# Side-chain choices in a minibinder for a Bacteroidota response regulator

Target, a Bacteroidota response regulator or one domain of it: MEVTTLKTYPRAEILHKRLFIIDDDVEDQEIFMEAVSEVDKSIQCYTATSGEEALKQLEREMIMLPDLIFLDLNMPKLNGKQILREIKNLRQLRSIPVIMYSTSFAPRDLEEIDTLGAAHHLQKPSRFEDLCRSLKLILCQDWRKL

Starting minibinder: SRSHEERLERLRRAARHGTEREFEEALSDFIAQESAEAGWPSRPENPPYRYARKVGARILLEALREAAQ

Co-folded model of the target and the binder:
Amino acid sequence: MEVTTLKTYPRAEILHKRLFIIDDDVEDQEIFMEAVSEVDKSIQCYTATSGEEALKQLEREMIMLPDLIFLDLNMPKLNGKQILREIKNLRQLRSIPVIMYSTSFAPRDLEEIDTLGAAHHLQKPSRFEDLCRSLKLILCQDWRKL
Amino acid sequence: SRSHEERLERLRRAARHGTEREFEEALSDFIAQESAEAGWPSRPENPPYRYARKVGARILLEALREAAQ
């Protein structure tokens, strides 16, 4: 009798262990990594402060390929939409889910990032605990589409 | 939460209608309360403190842009 309940209550688990954070604000990166650590200390985070740096790391295999990318929408030299487009145009990278992560999203931005192939968008919350909670939910979802 | 939203609105009002000192006092209170609610000491190296301070900076910047219109 109790055995049948095991099939109906799946446990949430962390599905993404290698994250790449692309954000020109170093303090936001540090806070993001602290929030990730609160969720699961075993998660590896790699960072880039520009689109150029990010693509260099990913294309030249300077890091193990991440299983999830968080990409800031607004960066000075190459905006997040352009980076998203480039990631999705590269065969080795296009299957990696990209979560757009920004302080704000205009409606036009949401339409464009969806068309470009973003897996999800997350507006930076106003509470640190909400950031941790949102990250836990995101990290427990399978964003890889088959 | 409701208390978080109330503190956020206090901070927005101070940014829009208060003096620089009034905003700094509201921000200090916001940071302290957000840290306490998260279960962290209210210290500059701790993530809730740092995050709350960045939220306050965004609110102030938004208010300044509105005033310039």

The target site combines an acidic patch (Asp25, Glu27, Asp28, Glu30), the hydrophobic side chains of Ile31 and Phe128, and a loop from Lys124 to Arg127. The binder meets it mainly with helix 3, helped by the preceding loop and helix 1. All structures here are modeled, so every effect on binding is a prediction rather than a measurement.

## The binder loop and neighboring helices

In simulations of the complex, the A38G variant is predicted to bind more favorably than the starting design. The binder's loop residue Ala38 lies against target Glu129 and hydrogen-bonds to it through the backbone. Glycine only grazes Glu129, but binder Trp40 now reaches target Glu38, perhaps because a more flexible loop can settle differently. A38G is carried forward.

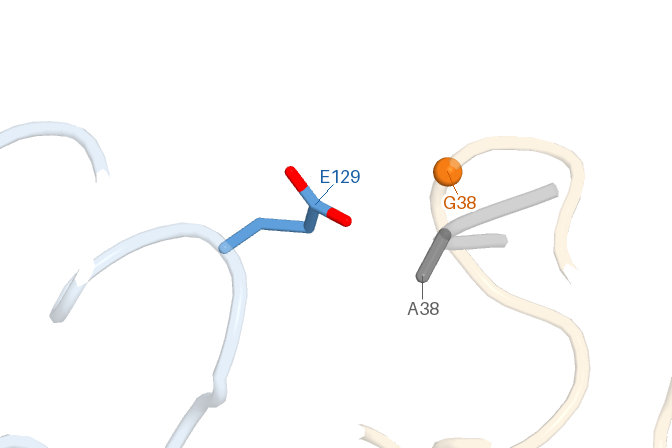
A38G beside target Glu129, with the old side chain in gray, the new in orange and target residues in blue. The close-ups each come from a single predicted structure, whose polar contacts are dashed; some don't hold up in repeat predictions, and the text doesn't count them.

The predicted verdict on E37R with P48W is sharply reduced binding. In the binder loop, Glu37 pairs with target Arg127; arginine bridges to Glu129 instead but puts like charges together at Arg127. In helix 3, tryptophan meets target Phe128 as Pro48 does, while binder Trp40 and Pro47 lose their contacts with target Glu38 and Glu34. Repulsion or added bulk could be responsible, and both swaps are dropped.

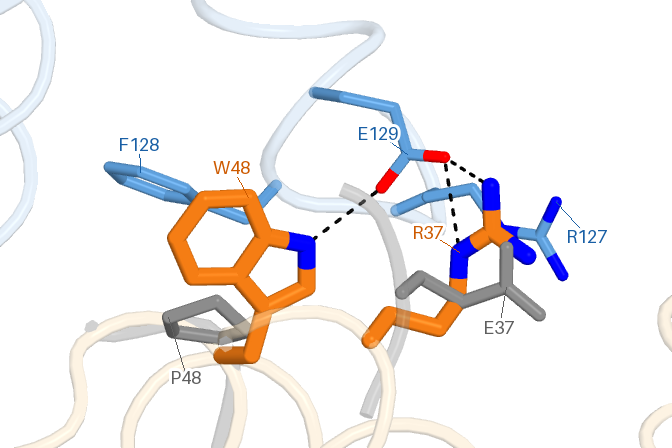
E37R and P48W with target Arg127, Phe128 and Glu129.

For the L8Y variant, the modeled interface binds about the same as that of the best design so far. Leucine and tyrosine both rest against target Ser126 from helix 1, and the ring finds no new partner. Leu8 stays.

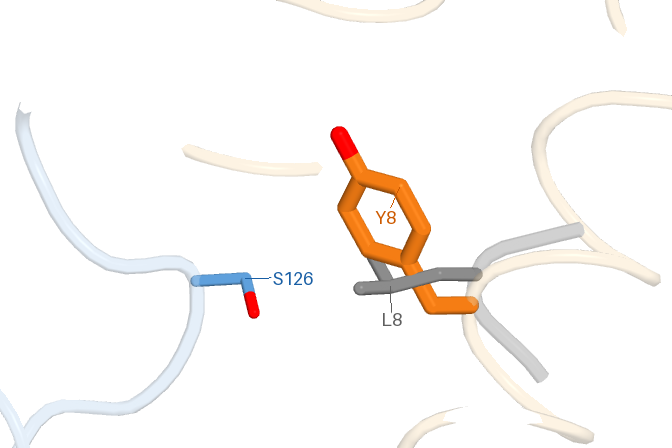
L8Y beside target Ser126.

With F30L and G38L, binding drops, per the model. The binder's Phe30, in helix 2, only brushes target Ser126, and leucine there has no lasting contact. Leu38 adds packing on target Phe128 and Glu129, and binder Glu34 settles against Arg127. However, binder Trp40 leaves target Glu38, and binder Arg53 loses its salt bridge to Glu27. Losing glycine's flexibility may outweigh the added packing. Neither swap is kept.

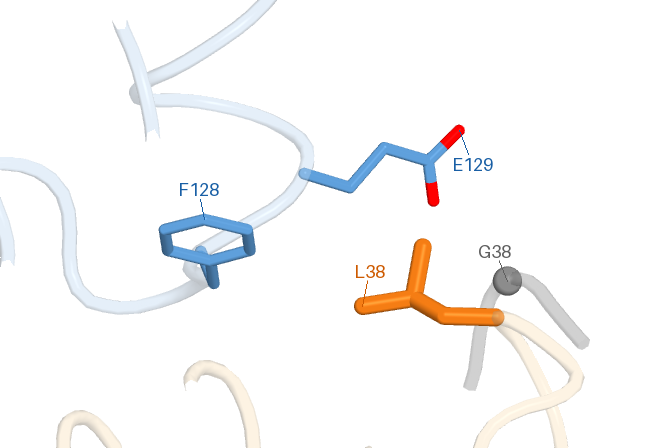
G38L with target Phe128 and Glu129.

The variant with L8N, R53Q and V55I is expected to bind far less avidly than the best design so far. The binder's Leu8 and Val55 both lie against target Ser126, while Arg53 pairs with Glu27. The swaps make the first polar, enlarge the second and neutralize the third. No reliable bound arrangement emerges to show which matters most, and all are discarded.

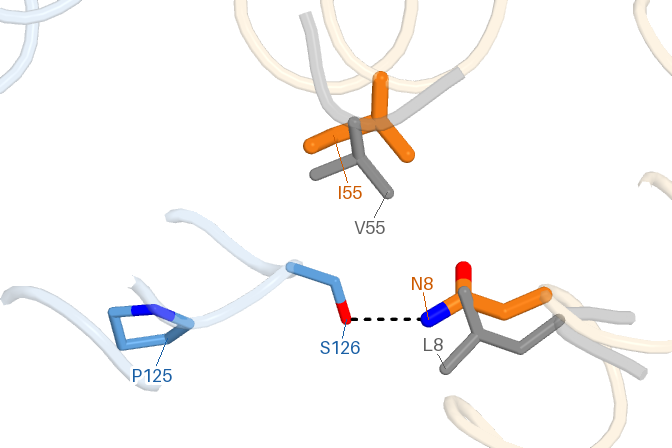
V55I and L8N near target Pro125 and Ser126.

Engineered into the best design so far, E34D, E37W and I59V are predicted to tighten binding. Binder Glu34 and Glu37 both give up salt bridges to target Arg127, which the shorter Asp34 hardly reaches. Trp37 instead spreads over target Phe128, Glu129 and Cys132, and binder Trp40 gains a hydrogen bond to Glu38. Position 59, in helix 3, has no stable target contact before or after. Binder Leu8 and Arg53 lose their hold on Ser126 and Glu27.

Burying a broad ring plausibly repays the lost charge pairs, though no swap is tested alone. All three are carried forward.

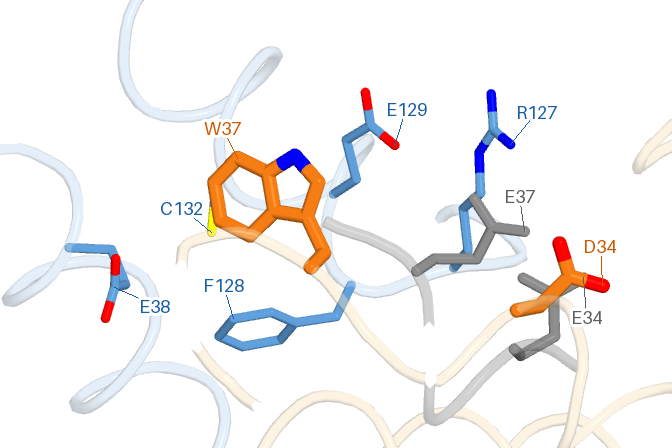
E37W and E34D with target Glu38, Arg127, Phe128, Glu129 and Cys132.

In simulations, the variant with F30L and Q33G is predicted to bind more favorably than the best design so far. Both sit in binder helix 2. Phe30's faint touch on target Ser126 disappears, and position 33 makes no lasting contact either way, so the contacts do not explain the gain. Both are kept. F30L also appears in the fourth round's rejected pair, so its own effect remains unclear.

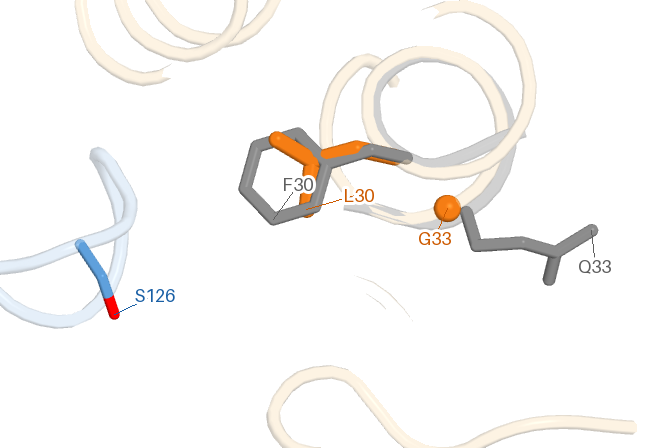
F30L and Q33G, shown with target Ser126.

## Helix 3 and the acidic patch

The computed verdict on D34E with R50K is greatly reduced binding. Binder Glu34 reaches target Arg127 more fully than aspartate does. Binder Arg50 lies on Ile31 and bridges Glu27 and Glu30, whereas lysine keeps Ile31 and Glu30 but lets go of Glu27. Hydrogen bonds from binder Trp40 to Glu38 and from binder Arg58 to the Lys124 backbone also disappear. Arginine's broad charged tip may span the acids better than lysine's compact one. The pair is dropped.

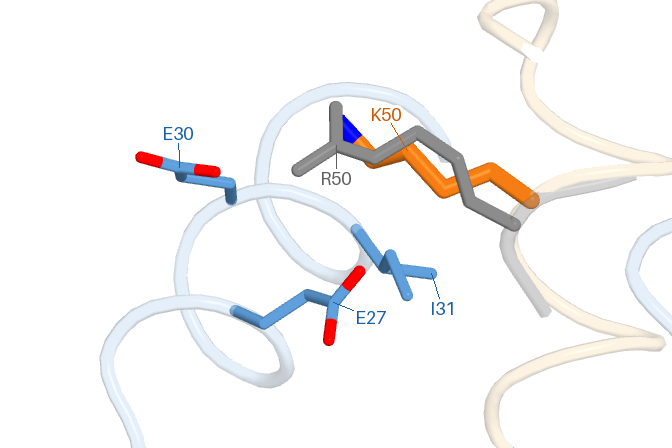
R50K with target Glu27, Glu30 and Ile31.

For the variant with P47L, R50M and V55F, the interface is predicted to bind far worse. In helix 3, Pro47 fits against target Glu34 and Phe128, and Val55 against Ser126. Both become bulkier, while methionine cannot reproduce Arg50's salt bridges. The model finds no convincing placement, so crowding and lost charge are only possible causes. None is retained.

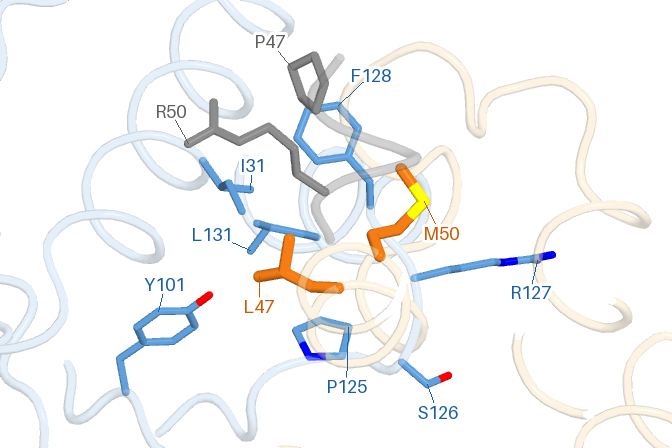
R50M and P47L laid onto the earlier design's pose, with target Ile31, Tyr101, Pro125 to Phe128 and Leu131.

With Y51R and R58T, binding falls steeply, per the model. Binder Tyr51 nestles among target Ile31 and Pro125 to Phe128, hydrogen-bonding to the Pro125 backbone. Binder Arg58 lies on Thr103 and bonds to the Lys124 and Pro125 backbone. The variant's position is uncertain, but arginine would bring charge into a partly hydrophobic pocket, and threonine is probably too short to replace Arg58. Both are rejected.

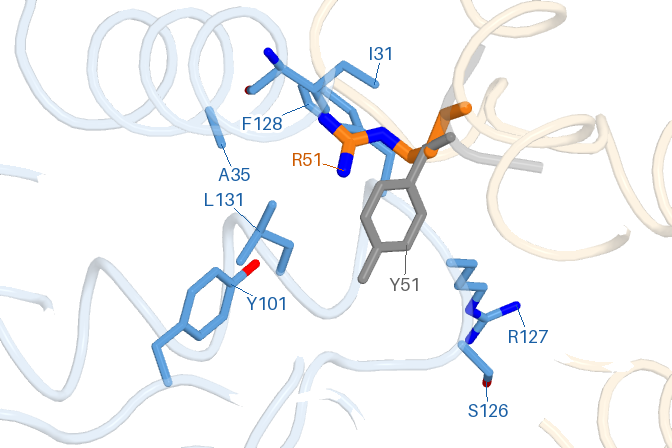
Y51R laid onto the earlier design's pose, with target residues including Ile31, Tyr101, Phe128 and Leu131.

The variant with W37F and K54Y is expected to bind much less avidly than the best design so far. Phe37 touches target Arg127 and Glu129 but misses Phe128 and Cys132, which tryptophan covers. Binder Lys54 forms salt bridges with Asp25, Glu27 and Asp28; tyrosine merely rests on Asp28 and hydrogen-bonds to Lys124. Binder Arg50's salt bridges and Trp40's hydrogen bond also vanish. This suggests that the acidic patch needs its positive partners, though the smaller ring at 37 may contribute. Neither swap stays.

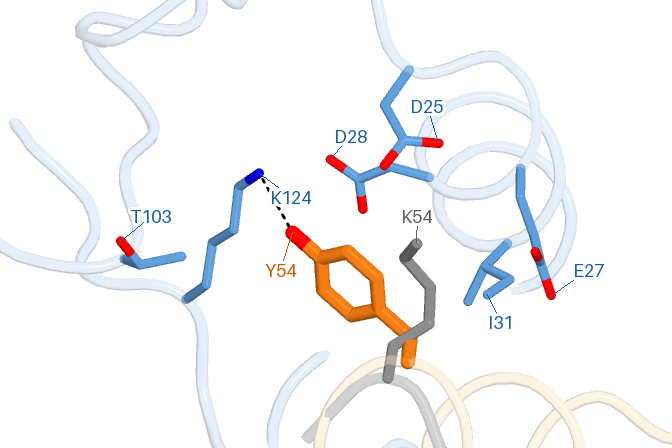
K54Y with target Asp25, Glu27, Asp28, Ile31, Thr103 and Lys124.

Built into the best design so far, P47L and R50N are expected to loosen binding severely. Leucine replaces the compact binder proline beside target Phe128, and asparagine lacks arginine's reach and charge for Glu27 and Glu30. No dependable complex is obtained to separate these effects, and the pair is set aside.

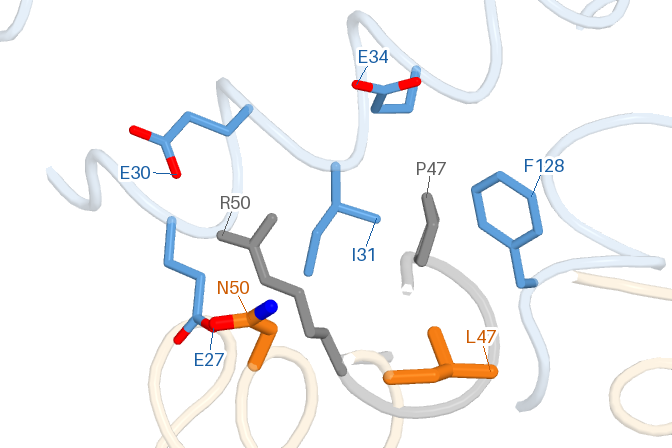
R50N and P47L laid onto the earlier design's pose, with target Glu27, Glu30, Ile31, Glu34 and Phe128.

In simulations, the variant with P47K, R50H and Y51Q is predicted to bind far less favorably than the best design so far. Lysine brings charge toward target Phe128, mostly neutral histidine faces the acids, and glutamine removes the ring beside Ile31. Any of these could matter, as the binder has no clear placement. All are dropped.

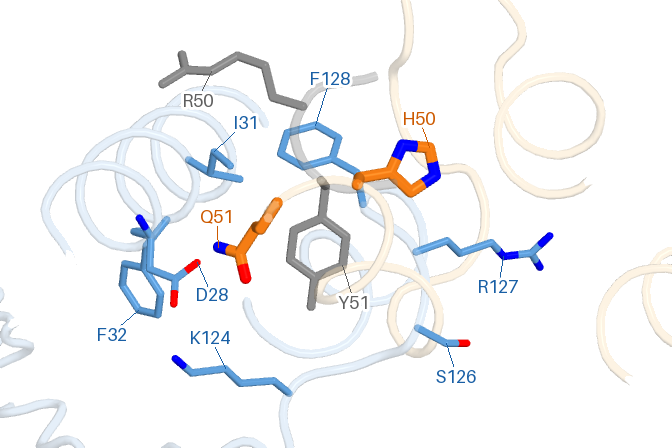
Y51Q and R50H laid onto the earlier design's pose, with target residues including Asp28, Ile31, Arg127 and Phe128.

## Contacts across the binder face

The modeled verdict on W40V with K54L is heavily reduced binding. Valine cannot make binder Trp40's side-chain hydrogen bond to target Glu38, and leucine offers no charge to Asp25, Glu27 and Asp28. These are inferences from the earlier contacts, since the variant docks unreliably. Neither swap is kept.

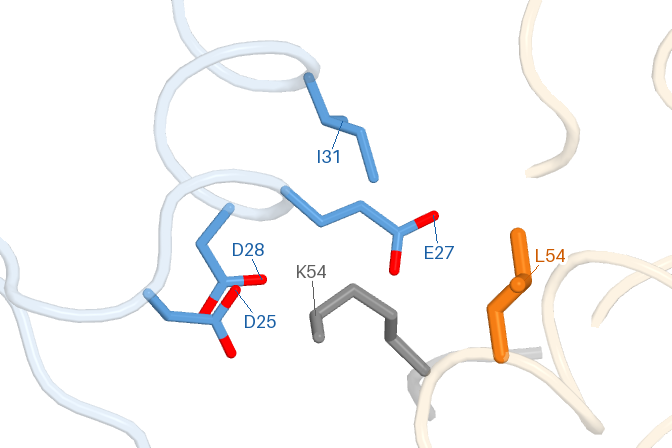
K54L laid onto the earlier design's pose, with target Asp25, Glu27, Asp28 and Ile31.

For the variant with L8F, K54I and R58Y, the computed interface binds much worse. Binder Leu8 by now only skims target Ser126. The likelier costs are Lys54's salt bridges and Arg58's bonds to the target backbone, although the model offers no trustworthy arrangement to confirm this. All three are discarded.

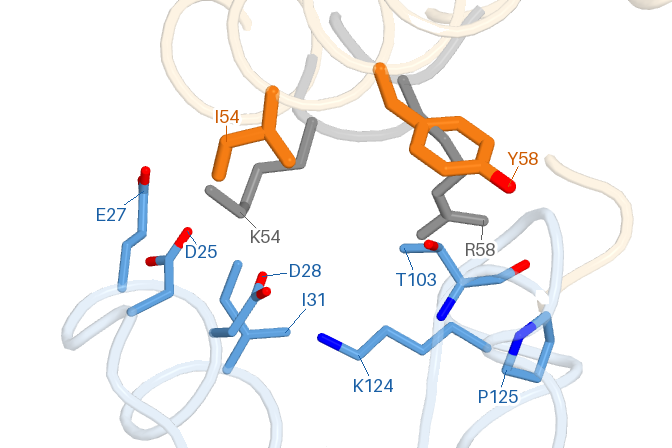
K54I and R58Y laid onto the earlier design's pose, with target Asp25, Glu27, Asp28, Ile31, Thr103, Lys124 and Pro125.

With D34E, P47F and Y51F, predicted binding drops sharply. Binder position 34 lengthens near target Arg127, a large ring replaces Pro47 beside Phe128, and position 51 loses the hydroxyl that probably bonds to the Pro125 backbone. The placement is again uncertain, so the hydroxyl alone cannot be blamed. None is retained.

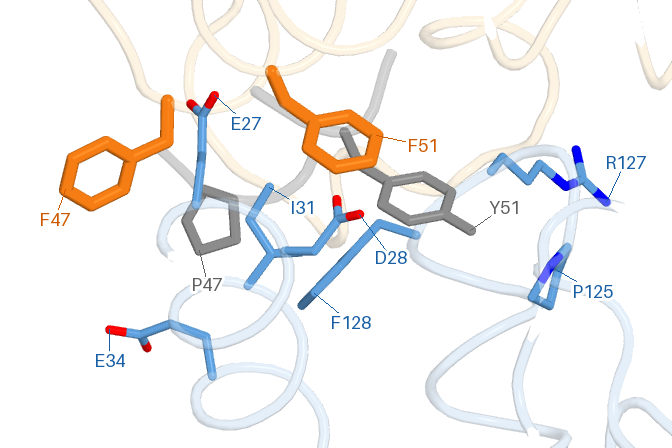
Y51F and P47F laid onto the earlier design's pose, with target residues including Ile31, Glu34, Pro125 and Phe128.

## What this target wants

The best design overall comes from the seventh round and carries F30L, Q33G, E34D, E37W, A38G and I59V. It is predicted to bind far better than the start, with a confidently modeled interface.

Final sequence: SRSHEERLERLRRAARHGTEREFEEALSDLIAGDSAWGGWPSRPENPPYRYARKVGARVLLEALREAAQ

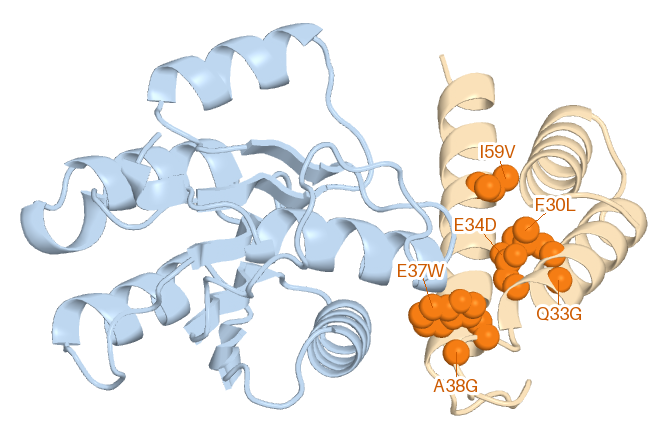
The final complex, with the target pale blue, the binder pale orange and side chains that differ from the start as orange spheres.

The predictions favor keeping the binder's helix 3 face intact. Arg50 and Lys54, supported by Arg53, supply long, positive side chains to the acidic patch. Tyr51 provides a ring and a hydrogen bond between target Ile31 and Pro125. Compact Pro47 and Pro48 fit against target Phe128, Val55 meets Ser126, and Arg58 reaches the Lys124 and Pro125 backbone. From helix 1, His4 hydrogen-bonds to target Ser126.

In the binder loop, the predictions favor flexible glycine at 38, a broad tryptophan at 37 over target Phe128 and Cys132, and Trp40 within reach of target Glu38.

They argue against neutral residues at binder positions 50 and 54, even lysine at 50, bulk at 47 or 48, replacing Tyr51 or Arg58, and positive charge at 37 beside target Arg127. These cautions all come from combined swaps, so each is less certain for a single position than for the face as a whole.